How does a small helical protein grip a surface where greasy and polar groups sit side by side? Covering nonpolar atoms can pay, but stripping water from a charged or hydrogen-bonding group is costly unless a new partner takes its place. That is the problem posed by this site on a bacterial DUF4406 domain-containing protein, where helices and loops present aromatic, aliphatic and charged side chains together.

The target sequence is: MSKPVVYIASPYTKGDVAMNTHFQCKTFDTLLTDGKVWPIAPLWSHFQHTVFPRPYADWIAYDQALLPLYDACLRLTAHLPQVGYTQTESSGADGEVETFKRLGKPVFYSVEELYRWVDSRNAG

The starting design, a 63-residue minibinder, is: MEEILKEIYDLIGEIAEKGKDNPFIQMGVIYLLKLVPISAKSEQLAKNLLFVVKETKEKVSKQ

In silico complex, binder last:
Amino acid sequence: MSKPVVYIASPYTKGDVAMNTHFQCKTFDTLLTDGKVWPIAPLWSHFQHTVFPRPYADWIAYDQALLPLYDACLRLTAHLPQVGYTQTESSGADGEVETFKRLGKPVFYSVEELYRWVDSRNAG
Amino acid sequence: MEEILKEIYDLIGEIAEKGKDNPFIQMGVIYLLKLVPISAKSEQLAKNLLFVVKETKEKVSKQ
Repeated sequence: MSKPVVYIASPYTKGDVAMNTHFQCKTFDTLLTDGKVWPIAPLWSHFQHTVFPRPYADWIAYDQALLPLYDACLRLTAHLPQVGYTQTESSGADGEVETFKRLGKPVFYSVEELYRWVDSRNAG
Repeated sequence: MEEILKEIYDLIGEIAEKGKDNPFIQMGVIYLLKLVPISAKSEQLAKNLLFVVKETKEKVSKQ
């Protein structure tokens, strides 16, 4: 089977934007390095907003419209233990999870759980 | 506060110089600079951004 495309759903605006974005980038890098999935995240929307801002609702609609293209969702707490930072709550990420559930696509809450699913797909 | 922000700007400048011929690094520099006003709202937010910039510089230096 081809590598699944996996969407990273984690906090952005709630808490500390810098910490949340850094965590999402580190997660993306880890998934890319491990080579088991193709990671995708709304990181371009974040960068695009920085250069040419638009209403937040436009980004929600854009990011939501693209979700049917992806195979699975990885819903994570933004956690950076070196600085004691934890942010779990995210209405945006929870809304994305609900979209994946409506599409009948799997949602995972840890990289370990995701990789077990990937390994089972490849074995079967 | 002023000292934290100065260190942040100094480190961003070092990243920008190291990556002056790399457009991906320059895009990252633009992003970091835009975070500064958001993070300057409190000392804790500024300390958090300093951590991000330090880790970014470490990653860029390993390229």

The binder meets the target with its second helix (including positions 27 to 35) and its third (including 45 to 55). All structures and effects described here are a structural model's predictions, and none is verified by experiment. Each variant is made from, and compared with, the best design so far, called the working design.

Is F51L expected to increase the binder's affinity for the target? Binder Phe51, on the third helix, rests against the target's Met19, Gln82 and Val83. No; a decrease is expected. The model finds no reliable placement for this variant, so there are no new contacts to read. Leucine is still greasy, but may be too small to span this patch.

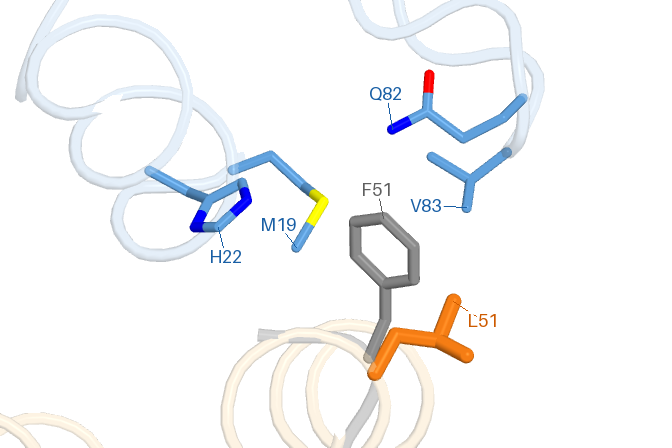
F51L beside target Met19, His22, Gln82 and Val83, with the old side chain in gray, the new one in orange and target residues in blue. Here and below, any dashes link polar atoms that lie close in one sampled model; the text follows the consensus of the predictions, so the two can differ.

Does F51S leave predicted binding intact? It swaps the same ring, with its three target neighbours, for a small polar side chain. No, it is predicted to impair binding. Again the binder's position is uncertain. Serine probably offers too little surface to cover Met19 and Val83, and Phe51 stays.

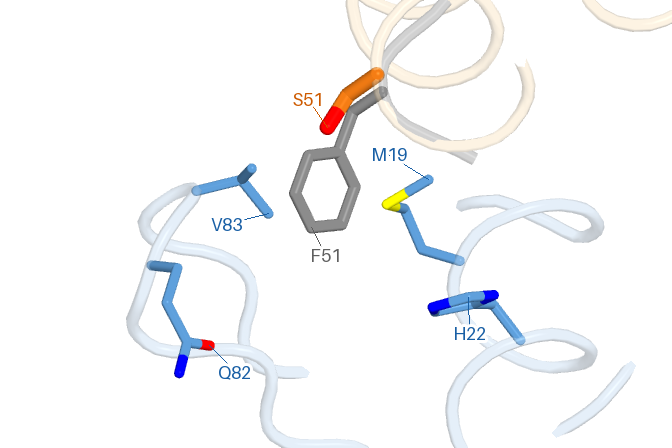
F51S with target Met19, His22, Gln82 and Val83.

Is Y31L worth synthesizing if the goal is tighter binding? Binder Tyr31, on the second helix, hydrogen-bonds to target Thr21 and lies against Thr21, Phe47 and Thr50. No, it is predicted to bind worse. No trustworthy complex emerges. Leucine removes both a flat ring and a hydroxyl, and this variant alone cannot tell which is missed.

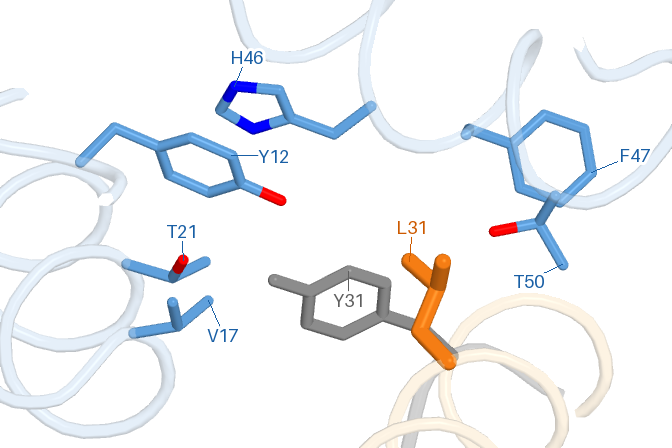
Y31L among target Tyr12, Val17, Thr21, His46, Phe47 and Thr50.

How does N48H affect the modelled bound state? Binder Asn48, on the third helix, hydrogen-bonds to target Asp16 and touches Met19. The bound state is predicted to be about as stable as before. Histidine keeps the bond and the Met19 contact and adds packing with Asp16 and Tyr85, while binder Ile30 loses touch with target Phe47. Either side chain can apparently serve Asp16, and the working design keeps Asn48.

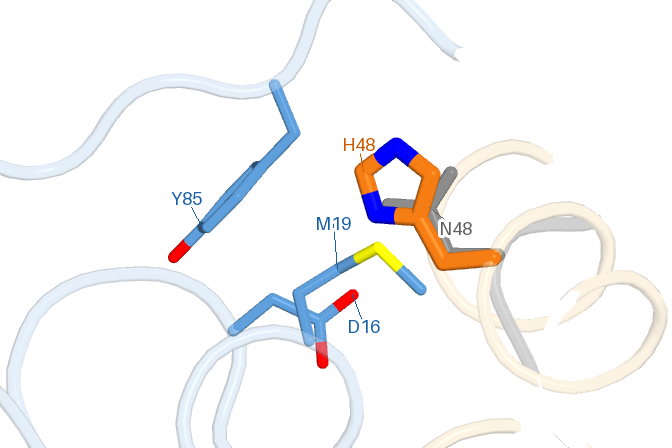
N48H with target Asp16, Met19 and Tyr85.

Is K34Y expected to raise affinity? Binder Lys34, on the second helix, leans on target Thr50. Yes, an increase is expected. Tyrosine touches the same threonine, while binder Tyr31 gains a hydrogen bond to target Tyr12 and gives up its contact with Phe47. A stiff ring may cover Thr50 better than a flexible, charged chain does. K34Y enters the working design.

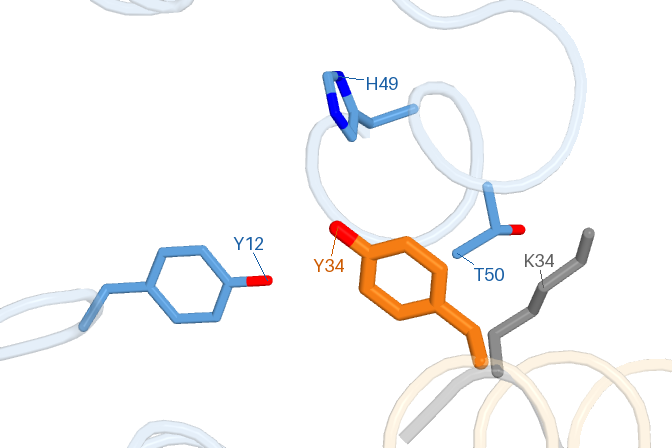
K34Y near target Tyr12, His49 and Thr50.

Do L35M and F51I together preserve predicted binding? Binder Leu35, on the second helix, sits against target Ala18, and Phe51 now touches Gln82 and Val83. No, the pair is predicted to impair binding severely. The model cannot settle on a bound arrangement. Losing the ring at 51 would fit the earlier setbacks there, but the two edits' effects cannot be separated, and neither is kept.

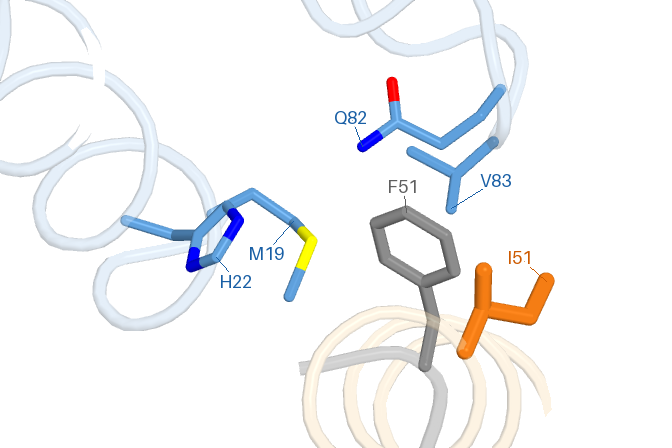
The F51I edit of this pair, with target Met19, His22, Gln82 and Val83.

Would V52I be worth making for tighter binding? Binder Val52, on the third helix, contacts target Ala18 and His22. No, it is predicted to bind far worse. With no dependable placement to inspect, the contacts cannot explain why one extra carbon costs so much. An edit that looks conservative need not be harmless.

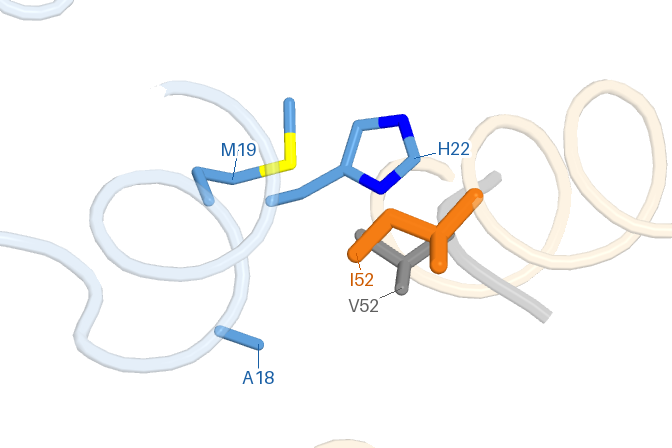
V52I facing target Ala18, Met19 and His22.

What does L45M do to the modelled bound state? Binder Leu45, on the third helix, lies against Asp16 in a target loop. The bound state is predicted to be stabilised. Methionine touches the same aspartate, and binder Glu55 gains packing against target His22. An unbranched, flexible chain may settle more easily along this polar loop. L45M is carried forward.

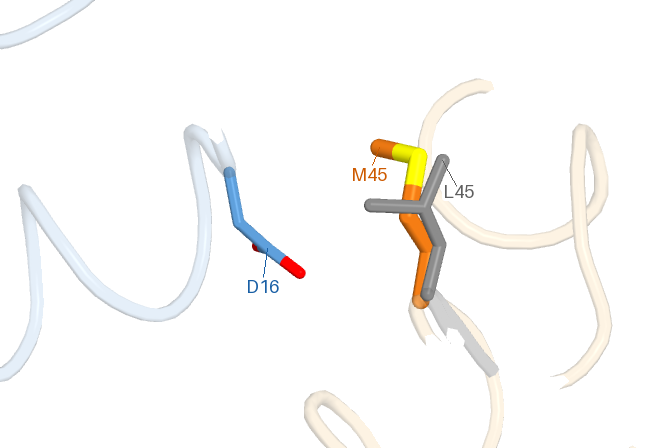
L45M next to target Asp16.

Is Y31F expected to increase affinity? Binder Tyr31 now hydrogen-bonds to target Tyr12 and Thr21, and rests on Thr21, His46 and Thr50. No; essentially no change is expected. Phenylalanine loses both hydrogen bonds but keeps all three packing partners. Set beside Y31L, this suggests that the ring matters more than the hydroxyl, whose bonds may only repay the cost of leaving water. Tyr31 stays.

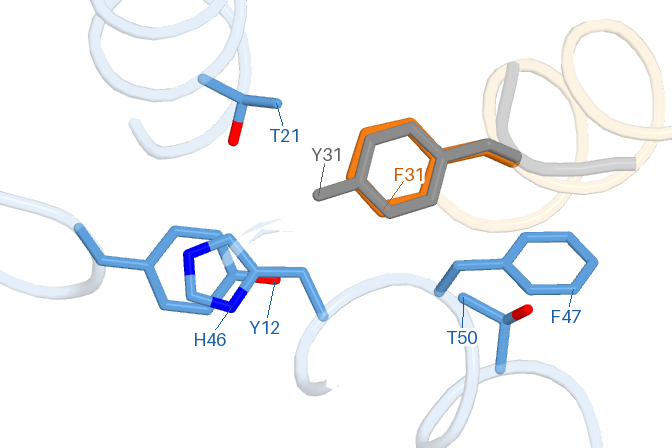
Y31F among target Tyr12, Thr21, His46, Phe47 and Thr50.

Does predicted binding survive M45L with E55K? Binder Met45 touches target Asp16. Glu55, on the third helix, packs against and hydrogen-bonds to His22, and forms a salt bridge with target Lys26. No, a large loss of binding is predicted. The variant has no credible docked position. Restoring Leu45 undoes a gain, but the earlier design with Leu45 still docked and differs from this one only at 55. That points to the charge reversal, which would set a lysine near Lys26. Both edits are dropped.

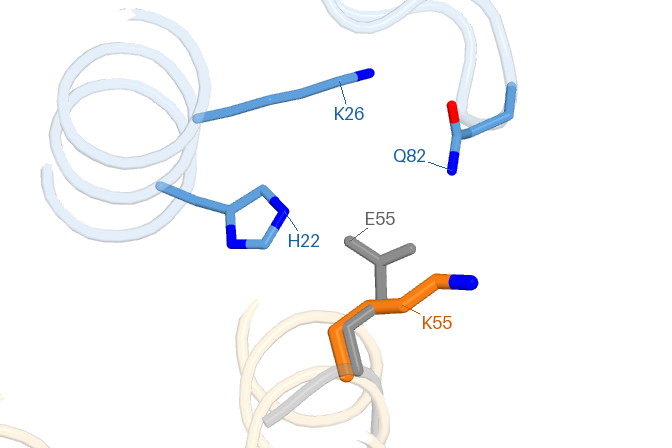
The E55K edit of this pair, with target His22, Lys26 and Gln82.

Is L35Y a good candidate to synthesize for tighter binding? Binder Leu35 has one target partner, the small Ala18. No, much weaker binding is predicted. The model gives no convincing complex. A long, rigid ring with a polar tip may not fit where leucine does, though no contacts are available to confirm this.

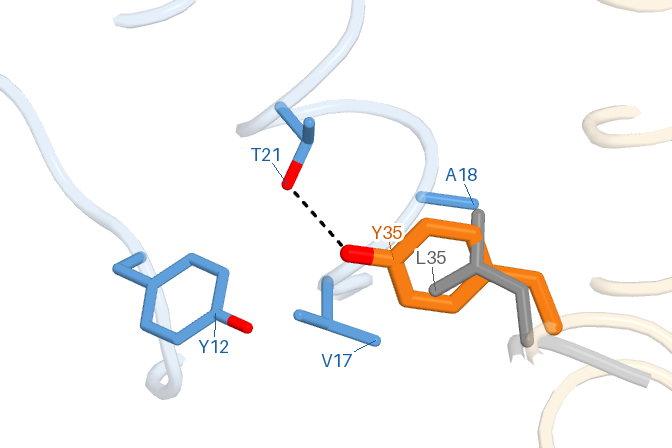
L35Y near target Tyr12, Val17, Ala18 and Thr21.

How does the modelled bound state respond to M27V? Binder Met27, on the second helix, reaches the target's Trp44 and Phe47. The bound state is predicted to be destabilised. Valine keeps Phe47 but falls short of Trp44. Methionine's length and polarisable sulfur probably suit this aromatic patch better, so it remains.

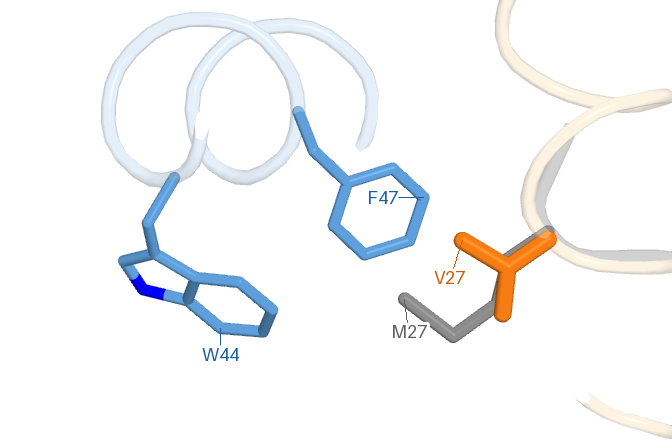
M27V with target Trp44 and Phe47.

Are F51W and E55D together expected to increase affinity? Binder Phe51 touches target Gln82 and Val83, while Glu55 engages His22 and pairs with Lys26. Yes, an increase is expected. Tryptophan spreads across Met19, His22, Gln82 and Val83, whereas the shorter Asp55 only grazes His22 and loses the salt bridge. The broader ring plausibly outweighs the lost polar contacts, but neither edit is tested alone, so the gain belongs to the pair. Both join the working design.

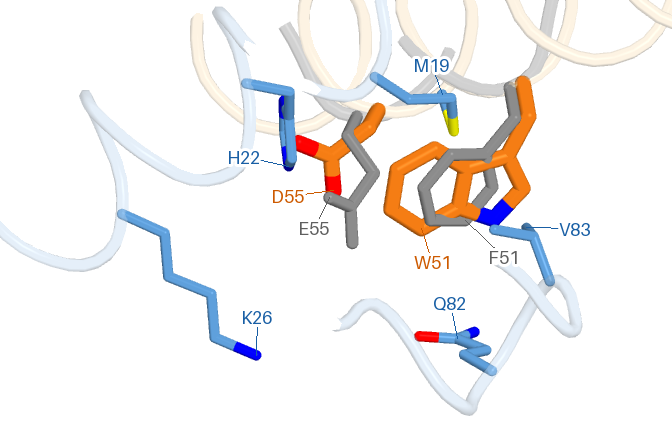
F51W and E55D with target Met19, His22, Lys26, Gln82 and Val83.

Do W51E and D55E leave predicted binding intact? Binder Trp51 covers those four target residues, and Asp55 just brushes His22. No, binding is predicted to suffer greatly. Glu55 recovers the His22 hydrogen bond and the Lys26 salt bridge, but Glu51 touches only Val83. Binder Asn48 and Val52 pick up Val83 and Met19 respectively, while Tyr34 loses His49 and Ile38 loses Val17. Since earlier working designs carry Glu55, the likelier cause is a charge replacing the ring at 51. Neither edit is retained.

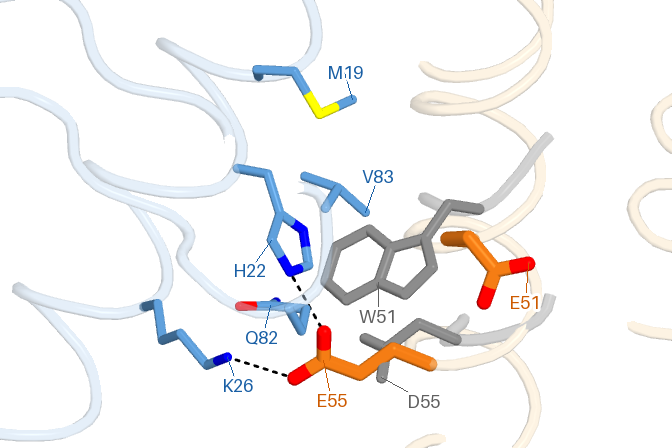
W51E and D55E with target Met19, His22, Lys26, Gln82 and Val83.

Is V52Y worth synthesizing if the goal is tighter binding? In the working design, binder Val52 touches only target His22. Yes, likely so, as tighter binding is predicted. Tyrosine lies across Ala18, Met19 and His22, and binder Asp55 gains a hydrogen bond to His22, although Met27 loses contact with Trp44. Given the V52I result, bulk alone is not the explanation. A flat ring may suit this helix face better than a branched chain, though the neighbouring binder residues have also changed since that variant. V52Y is adopted.

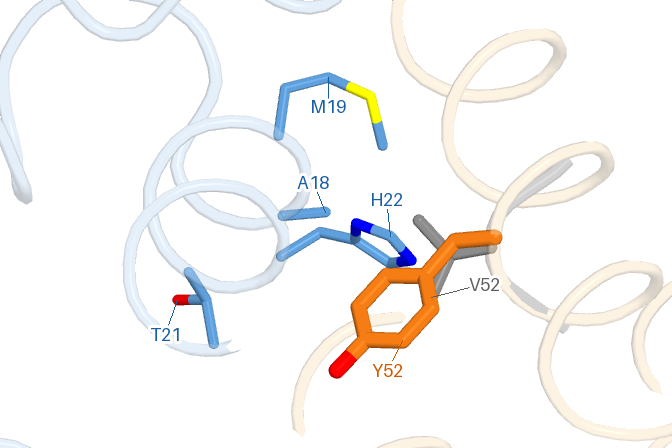
V52Y facing target Ala18, Met19, Thr21 and His22.

What is the impact of Y31E on the modelled bound state? Binder Tyr31 hydrogen-bonds to target Tyr12 and Thr21 and packs against Thr21 and His46. The bound state is predicted to be less stable. Glutamate makes only glancing contact with Thr21. It can accept hydrogen bonds, but it lacks the aromatic face that tyrosine and phenylalanine share, which again appears to be what counts.

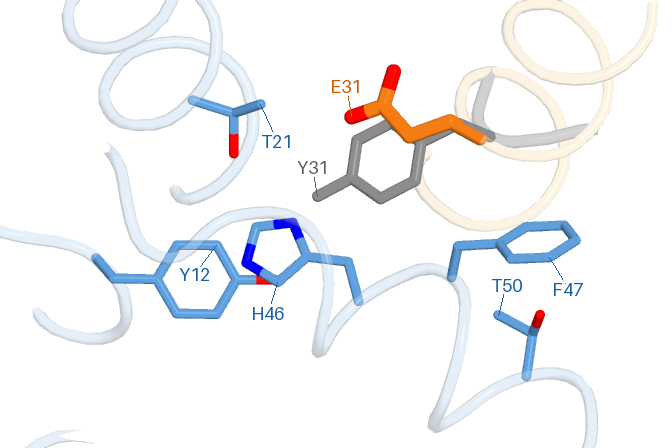
Y31E among target Tyr12, Thr21, His46, Phe47 and Thr50.

Is D55R expected to raise affinity? Binder Asp55 hydrogen-bonds to target His22. No; a decrease is expected. Arginine loses that bond and scarcely meets His22, although binder Tyr31 regains contact with Phe47. As with lysine, a positive charge seems poorly matched to the neighbourhood of His22 and Lys26. Asp55 stays.

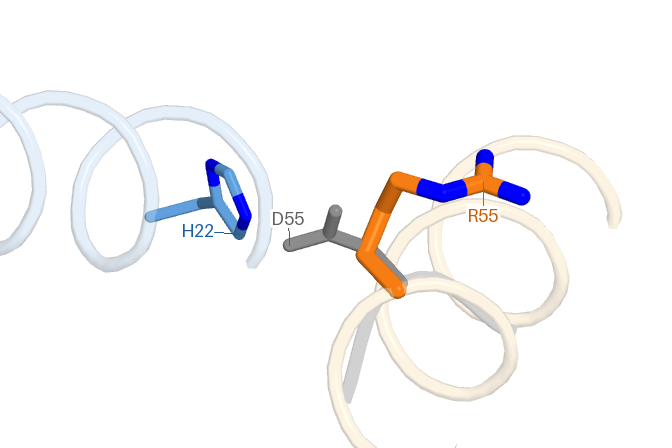
D55R beside target His22.

Does L35F preserve predicted binding? Binder Leu35 still sits against target Ala18. No, it is predicted to weaken binding. Phenylalanine touches more of the target, reaching Val17, Ala18 and Thr21, but binder Tyr31 loses both hydrogen bonds. Y31F suggests that those bonds are dispensable, so their loss is more likely a sign of crowding than the cause of the decline. Crowding would also fit L35Y, and Leu35 remains.

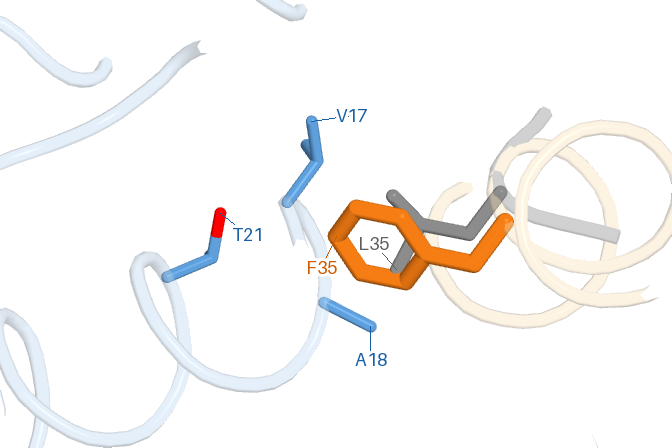
L35F with target Val17, Ala18 and Thr21.

Would M45I repay synthesis as a route to tighter binding? Binder Met45 lies against target Asp16. No, it is predicted to bind worse. Isoleucine touches the same residue, so the contacts do not explain the difference. Both branched residues tried here trail methionine, which hints that a slim, flexible chain fits this loop best.

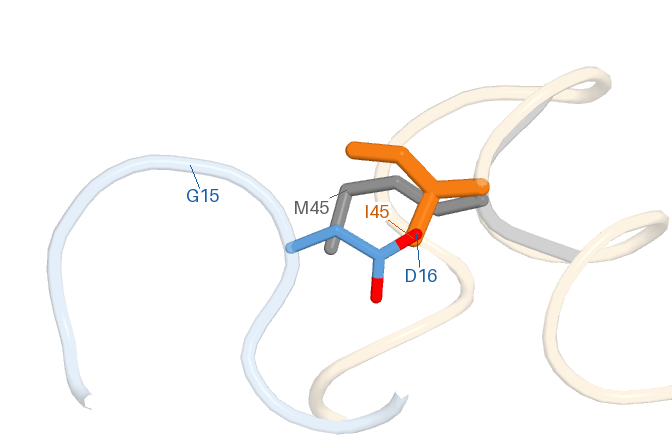
M45I next to target Gly15 and Asp16.

The best design overall carries K34Y, L45M, F51W, V52Y and E55D. It is predicted to bind far better than the starting design, and its interface is modelled with confidence.

Its sequence is: MEEILKEIYDLIGEIAEKGKDNPFIQMGVIYLLYLVPISAKSEQMAKNLLWYVKDTKEKVSKQ

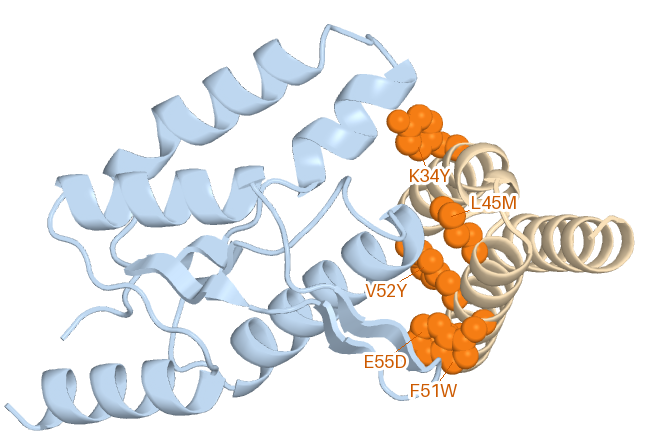
The whole final complex, with the target in pale blue, the binder in pale orange and side chains that differ from the start as orange spheres.

What does this target want from a binder? The predictions favor aromatic rings at four binder positions. Trp51 covers the target's Met19, His22, Gln82 and Val83, and Tyr52 lies beside it on Ala18, Met19 and His22. On the second helix, Tyr34 meets His49 and Thr50, while position 31 takes either tyrosine or phenylalanine against Thr21 and His46.

Around those rings, the predictions favor methionine at 27 near target Phe47, methionine at 45 along Asp16, and leucine at 35 against Ala18. Binder Ile30 and Ile38 add contacts with Phe47 and Val17, but no variant tests them. The favored polar partners are asparagine or histidine at 48 for Asp16 and an acidic residue at 55 for His22, with the Lys26 salt bridge apparently optional.

The predictions argue against smaller or charged replacements for the rings at 31 and 51, aromatic bulk at 35, positive charge at 55, valine at 27, branched chains at 45 and isoleucine at 52. They favor rings that fit the surface, and do not reward extra contacts or hydrogen bonds for their own sake.